Student: The target is NrdH-redoxin from Actinomycetes: MAPREHRVTLVTRVGCHLCADAELLLRRLSSELGFGYEELDVDAEQDRRAEYSDRVPVILIDGKEHGYWRVEEARLRRALNR

The starting design is an 82-residue minibinder: MKKRKKKKKKKKKKKKLAKIFKELKEALEEYLEEAEAGGDDDDDVEDAAWLLEYARKYPEYEYDYHFIRIMRRILRRIRRKN

The two are predicted to dock like this:
Amino acid sequence: MAPREHRVTLVTRVGCHLCADAELLLRRLSSELGFGYEELDVDAEQDRRAEYSDRVPVILIDGKEHGYWRVEEARLRRALNR
Amino acid sequence: MKKRKKKKKKKKKKKKLAKIFKELKEALEEYLEEAEAGGDDDDDVEDAAWLLEYARKYPEYEYDYHFIRIMRRILRRIRRKN
């Protein structure tokens, strides 16, 4: 699939510096590669909190977990070309 | 008066976080030194090294509750192995 056909979701937390760094990188890559980008606040819902609480930032590609804590650009680019 | 009391409480909380951060940082540094001396190369060594490098680059993480929770989680995982 082409990168622009994917949707990348960042599960994030307000006041998380690590999350802010991930957001910056992902927004830049979205602008470059054209994939859809959205954010989910981990603290907005109880079940989301239970699933992701200590692992934010979590990166989902098309709803499936790709990675957490750090965004590895080369690995992400490879995933988006599949 | 309310402003003064709120500011003093925030400063006290900041001091507590800085102390906890310092203790966790020192524990992770100690672990990493011991692991390097023993030639260990596992995921815990990689995570500890990453956390310490990131913390060194971005001193504002001293007050980041989420980052401190990640440090604690990794340190607990390491100590469980021993």

Where do they meet?

Tutor: The target offers helical His17, Leu18 and Asp21, strand residue Tyr68, and loop residues including Arg13, Asp54, Trp69 and Arg70. The binder lays Trp50, Tyr54 and Tyr61 against target Leu18, and Trp50, Ile70, Arg73 and Ile74 against target Trp69. Its Asp47 forms a salt bridge with target Arg70. All structures and binding outcomes here are computed, and none is measured. Each design modifies the best so far, called the reference.

Student: Is R69E/I70V predicted to bind less well than the starting reference?

Tutor: No, about as well. In the binder's fourth helix, Glu69 loses arginine's salt bridge to target Asp54, while the smaller Val70 still touches target Trp69. That bridge appears dispensable here.

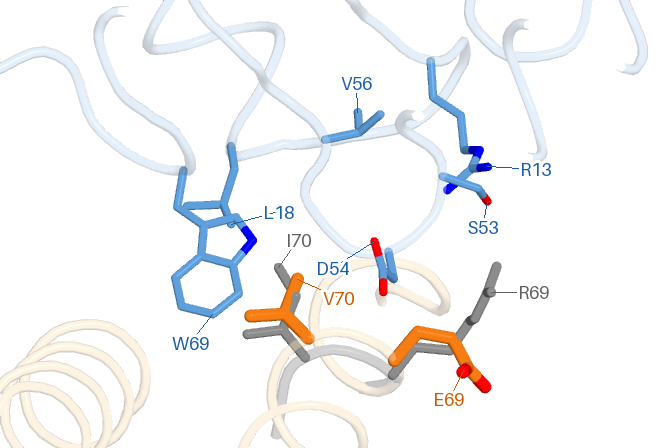
I70V and R69E near target Asp54 and Trp69, with old side chains gray, new ones orange and target residues blue. These views use one predicted model apiece and draw its polar contacts as dashes; the text counts only contacts that most of the models share.

Student: Suppose we swap in W50N/D64T/I74A. Is that an upgrade?

Tutor: No, a predicted downgrade, with no reliable pose. The binder's Trp50 and Ile74 cover target Trp69 in the reference, and its Asp64 hydrogen-bonds to target His17. Smaller side chains plausibly leave the hydrophobic surface uncovered, though no single substitution can be blamed.

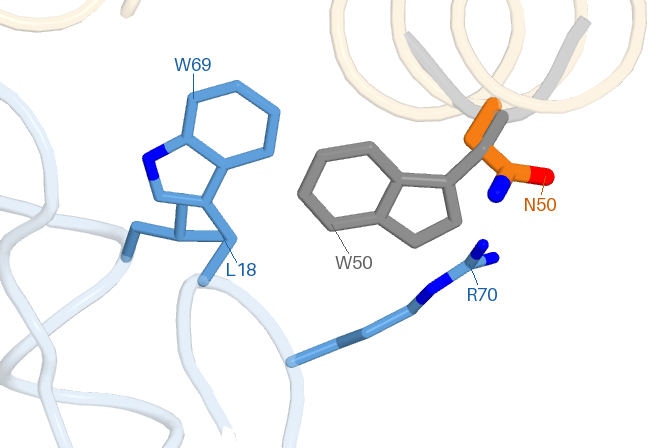
W50N laid onto the reference pose, near target Leu18, Trp69 and Arg70.

Student: Does E60S/Y61N/D64H improve affinity?

Tutor: No, predicted affinity is steady. These positions, in the binder's third helix and following loop, give up nearly all their contact with target His17 and Leu18. New contacts from binder Asp47 and Leu51 around target Tyr68 and Trp69 may compensate.

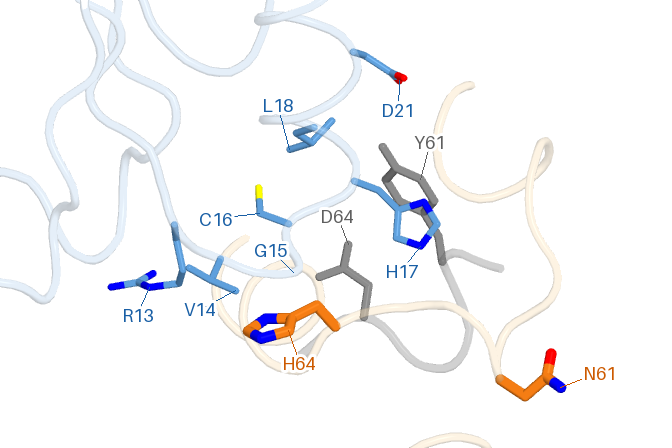
D64H and Y61N near target His17 and Leu18.

Student: Would Y31W/W50F/I70A weaken predicted binding?

Tutor: No, it stays about level. Binder position 31 is off the interface. Phe50 keeps tryptophan's packing against target Leu18, Trp69 and Arg70, and Ala70 still reaches target Trp69. A smaller aromatic ring seems sufficient at binder position 50.

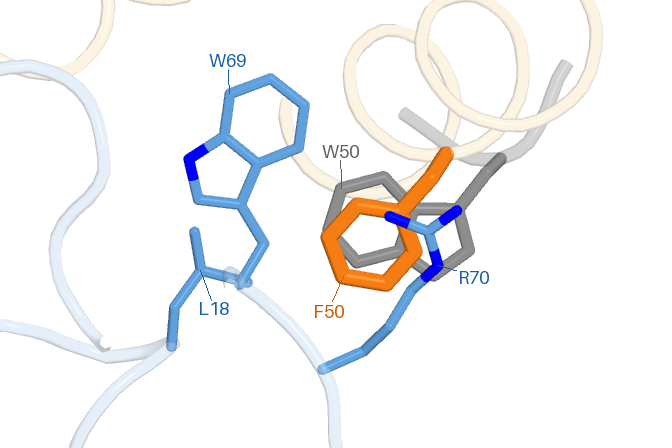
W50F beside target Leu18, Trp69 and Arg70.

Student: Is Y61F/I70T/I74Y an upgrade?

Tutor: No, a computed downgrade, and the pose is uncertain. Binder Phe61 lacks the hydroxyl of a tyrosine that hydrogen-bonds to the target backbone at His17 and Leu18. However, asparagine is tolerated there, so I suspect the polar threonine or bulky tyrosine replacing the isoleucines against target Trp69.

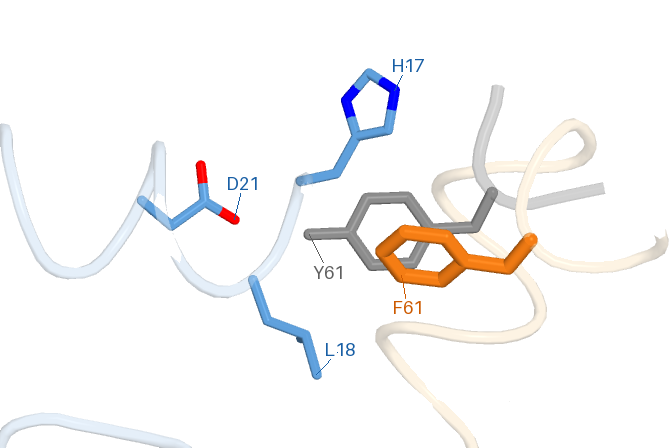
Y61F near target His17, Leu18 and Asp21.

Student: Does Y61I/D64L/R69Y raise affinity?

Tutor: No, modelled affinity holds. Binder positions 61 and 64 let go of target His17, but binder Tyr58 and Tyr63 now rest against it. The new Tyr69 packs against target Asp54 in place of a salt bridge. Apparently target His17 accepts different partners.

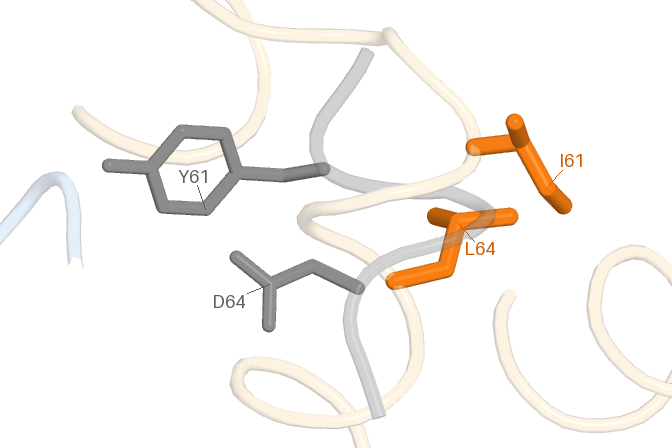
Y61I and D64L, with the old binder laid onto the new pose and no target residue near enough to draw.

Student: Would Y61K/I70W bind less well?

Tutor: Yes, less well by prediction, with no dependable placement. Lysine removes the binder's ring from target His17 and Leu18, and tryptophan may crowd target Trp69. Since valine and alanine are tolerated at binder position 70, the space there may be limited.

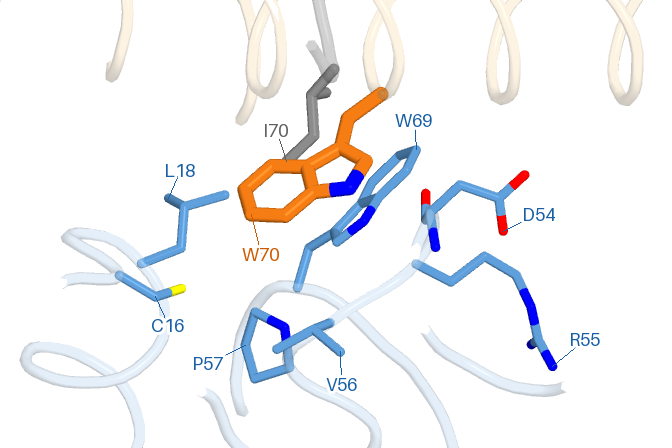
I70W near target Leu18, Val56 and Trp69.

Student: Suppose we try D43E/R73H/I74L. An upgrade?

Tutor: Yes, a predicted upgrade, and it becomes the reference. In the binder's second helix, the longer Glu43 reaches target Tyr68 with a hydrogen bond, and Asp47 gains one too. Binder His73 keeps arginine's packing against target Asp54 and Trp69, while Leu74 only grazes that tryptophan. The added bonds may help, but the substitutions share the credit.

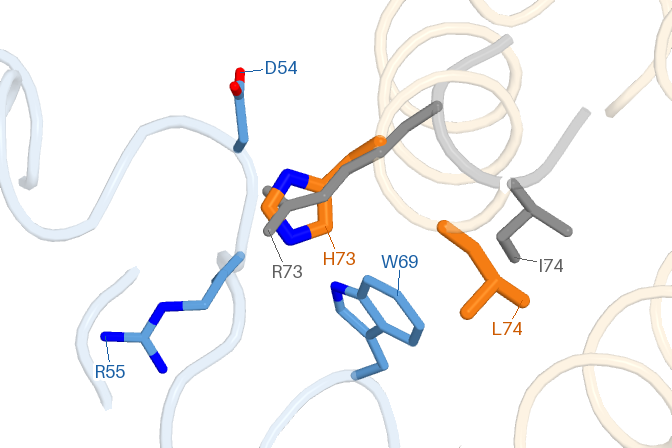
R73H and I74L near target Asp54, Arg55 and Trp69.

Student: Does L51F/Y54W/D64E improve affinity?

Tutor: No, predicted affinity drops. Binder Phe51 still meets target Trp69, and Glu64 adds contact around target Cys16 and His17. But binder Trp54 loses tyrosine's hydrogen bond to target Asp21, and the binder's Asp47 leaves target Tyr68. The larger rings may disturb how the second helix sits.

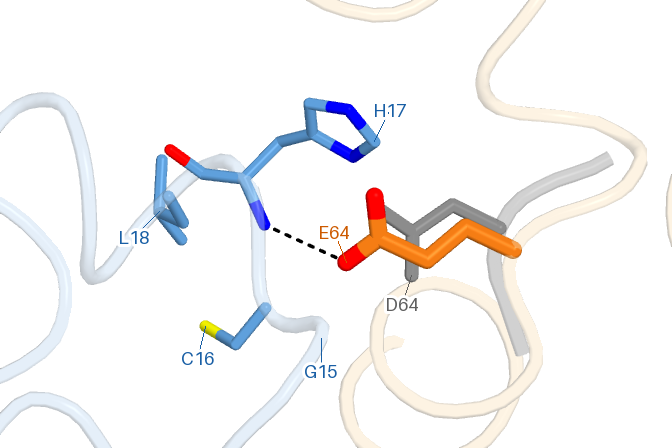
D64E near target Cys16 and His17.

Student: Would Y54L/F67E/R77H bind less well?

Tutor: Yes, far less well in the prediction, which finds no trustworthy pose. Binder Tyr54 and Phe67 both cover target Leu18 in the reference, and glutamate puts a charge by that nonpolar patch. The substitutions also remove the side chains that hydrogen-bond to target Asp21 and Tyr68.

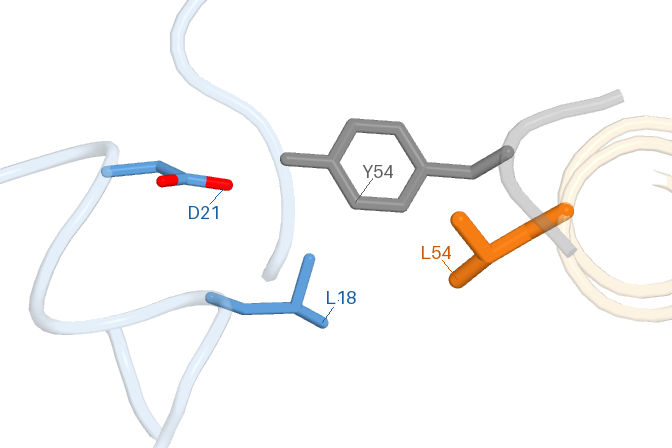
Y54L near target Leu18 and Asp21.

Student: Is Y61F/D64F/R77M an upgrade?

Tutor: No, a large predicted downgrade. All three binder positions lose steady contact, including their hydrogen bonds to target Asp21, His17 and Tyr68, respectively. Positions 61 and 64 tolerate nonpolar side chains in an earlier design, which casts some suspicion on losing binder Arg77.

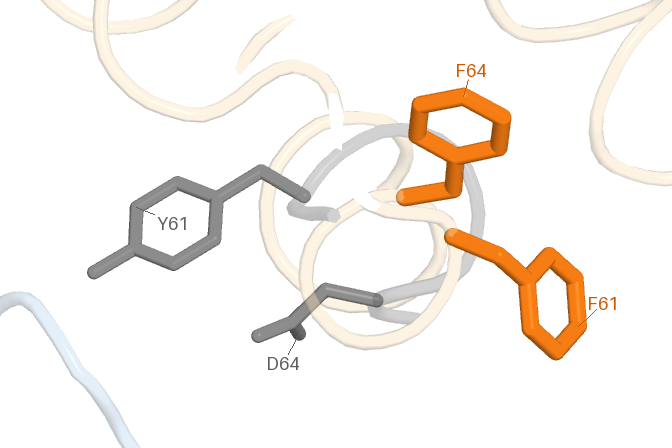
Y61F and D64F, with the old binder laid onto the new pose and no target residue within drawing range.

Student: Does L51P/D64T/I70T raise affinity?

Tutor: No, computed affinity falls sharply, and the pose is unresolved. Binder Leu51 and Ile70 both pack against target Trp69 in the reference. Proline probably distorts the second helix, while the threonines add polarity beside that ring and replace the aspartate bonded to target His17.

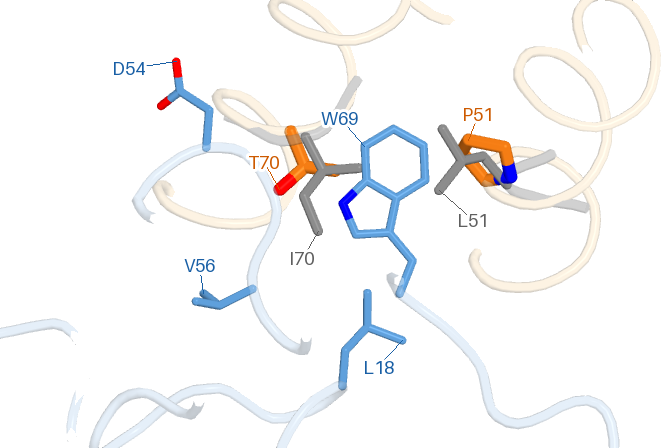
I70T and L51P laid onto the reference pose, near target Leu18 and Trp69.

Student: Would E43Q/E46M/D47N bind less well?

Tutor: Yes, predicted binding weakens. Three acids in the binder's second helix turn neutral. Gln43 and Asn47 lose the hydrogen bonds to target Tyr68, and Asn47 also loses the salt bridge to target Arg70, which Met46 only brushes. This edge of the target seems to want a carboxylate.

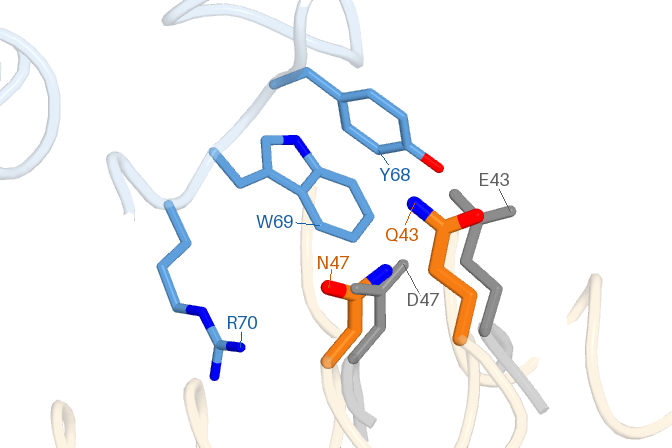
D47N and E43Q near target Tyr68, Trp69 and Arg70.

Student: Suppose we use D47Y/D64Y. An upgrade?

Tutor: No, a modelled downgrade. Binder Tyr47 packs against target Tyr68 and Trp69 but cannot form the salt bridge to target Arg70, and binder Tyr64 leaves target His17. Again, removing the charge at binder position 47 accompanies a loss.

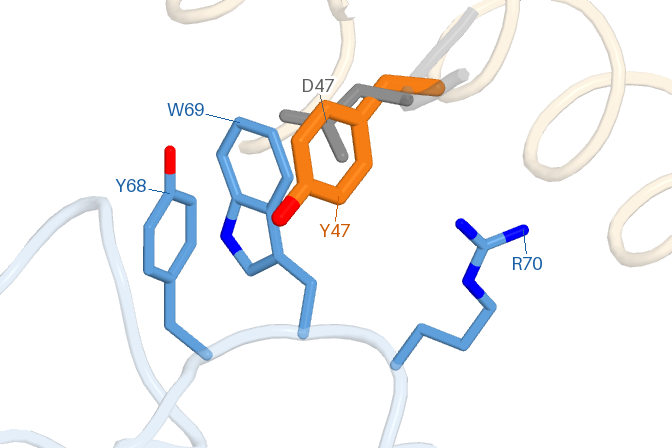
D47Y beside target Tyr68, Trp69 and Arg70.

Student: Does R69L/H73N/R77M improve affinity?

Tutor: No, expected affinity drops. The binder's fourth helix loses Arg69's bonds to target Ser53 and Asp54, His73's packing against target Trp69, and Arg77's bond to target Tyr68. Other replacements of binder Arg69 are tolerated, so the latter two losses may matter more.

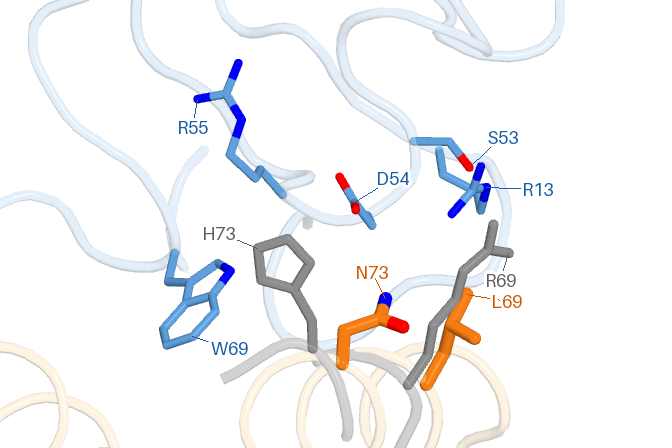
R69L and H73N near target Ser53, Asp54 and Trp69.

Student: Would W50F/E60A bind less well?

Tutor: No, it is predicted to bind better and becomes the reference. Binder Phe50 keeps the packing against target Leu18, Trp69 and Arg70, Ala60 just skims target His17, and binder His66 gains packing against target Arg13. These small shifts do not clearly explain the gain.

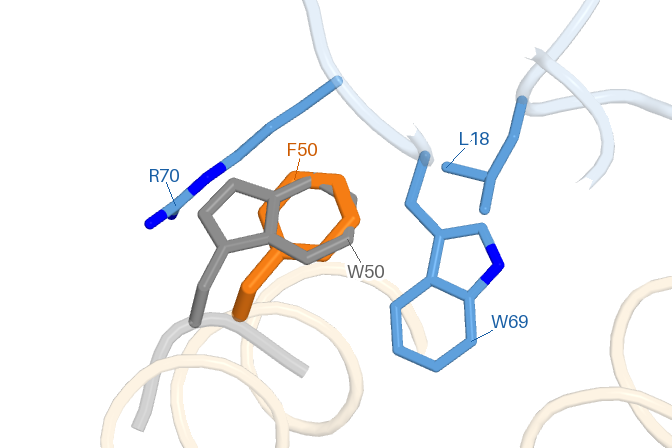
W50F near target Leu18, Trp69 and Arg70.

Student: Is E46I/L51I/A60E an upgrade?

Tutor: Yes, a computed upgrade, so we carry it forward. Binder Ile46 packs against target Arg70, whose long stem can suit a nonpolar neighbor, and Ile51 stays on target Trp69. The restored Glu60 hydrogen-bonds to target His17, which binder Tyr54 and Tyr58 now also touch. These gains apparently outweigh the lost bonds from binder Glu43 and Asp47 to target Tyr68.

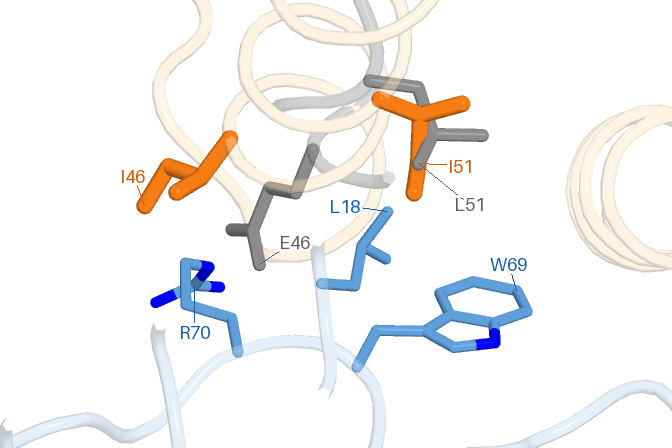
L51I and E46I near target Leu18, Trp69 and Arg70.

Student: Does I51L/E60D raise affinity?

Tutor: No, predicted affinity declines. Binder Leu51 still meets target Trp69, but the shorter Asp60 misses target His17. The bonds to target Tyr68 return, while the new packing against target Arg70 and His17 disappears. That suggests the packing matters more, though either substitution could cause the shift.

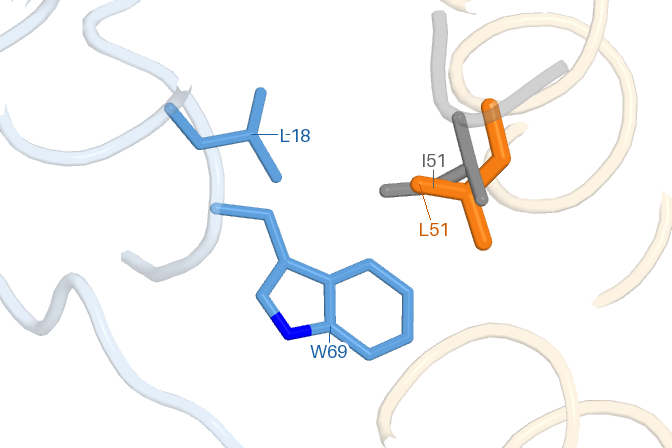
I51L beside target Leu18 and Trp69.

Student: Would E60A/H66D bind less well?

Tutor: Yes, far less well by prediction. Binder Asp66 adds a salt bridge to target Arg13, where histidine only packs. Yet Ala60 loses the bond to target His17, and binder Ile46, Tyr54 and Tyr58 lose their recently gained packing. Alanine at 60 appears in an earlier improvement, so the aspartate is suspect despite its bridge.

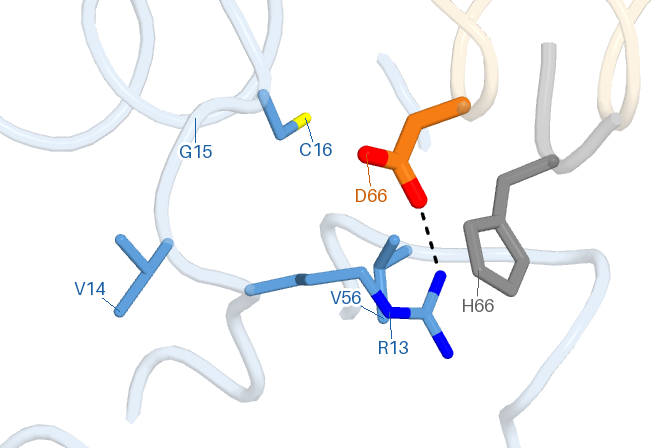
H66D near target Arg13 and Cys16.

Student: Which design is best overall?

Tutor: The one carrying D43E/E46I/W50F/L51I/R73H/I74L. It has a confidently modelled interface and is predicted to bind far better than the start: MKKRKKKKKKKKKKKKLAKIFKELKEALEEYLEEAEAGGDDDEDVIDAAFILEYARKYPEYEYDYHFIRIMRHLLRRIRRKN

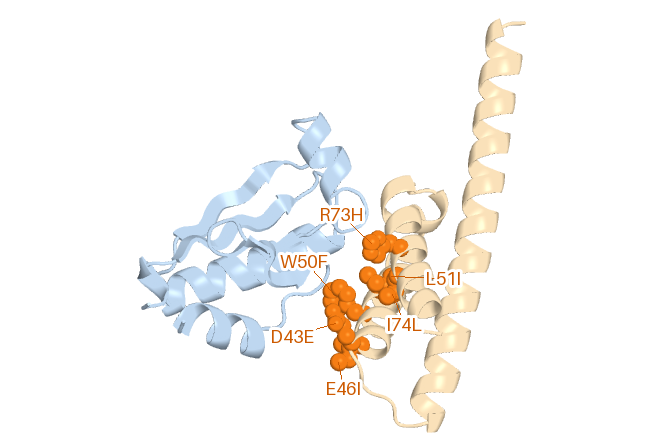
The whole final complex, with the target pale blue, the binder pale orange and side chains that differ from the start as orange spheres.

Student: What does this target want from a binder?

Tutor: The predictions favor nonpolar cover for target Leu18 and Trp69: aromatic rings at binder positions 50, 54 and 67, and modest aliphatic side chains at 51, 70 and 74. Target Arg70 suits binder Asp47 with Ile46 alongside. Around these, they favor hydrogen bonds from binder Tyr54 to target Asp21, Glu60 to target His17, His73 to target Asp54, and Arg77 to target Tyr68, with binder His66 against target Arg13. Binder positions 61, 64 and 69 are more forgiving.

They disfavor losing the acid at binder position 47, proline at 51, aspartate at 66, glutamate at 67, and threonine or tryptophan at 70. Because the substitutions come in groups, each preference is an inference.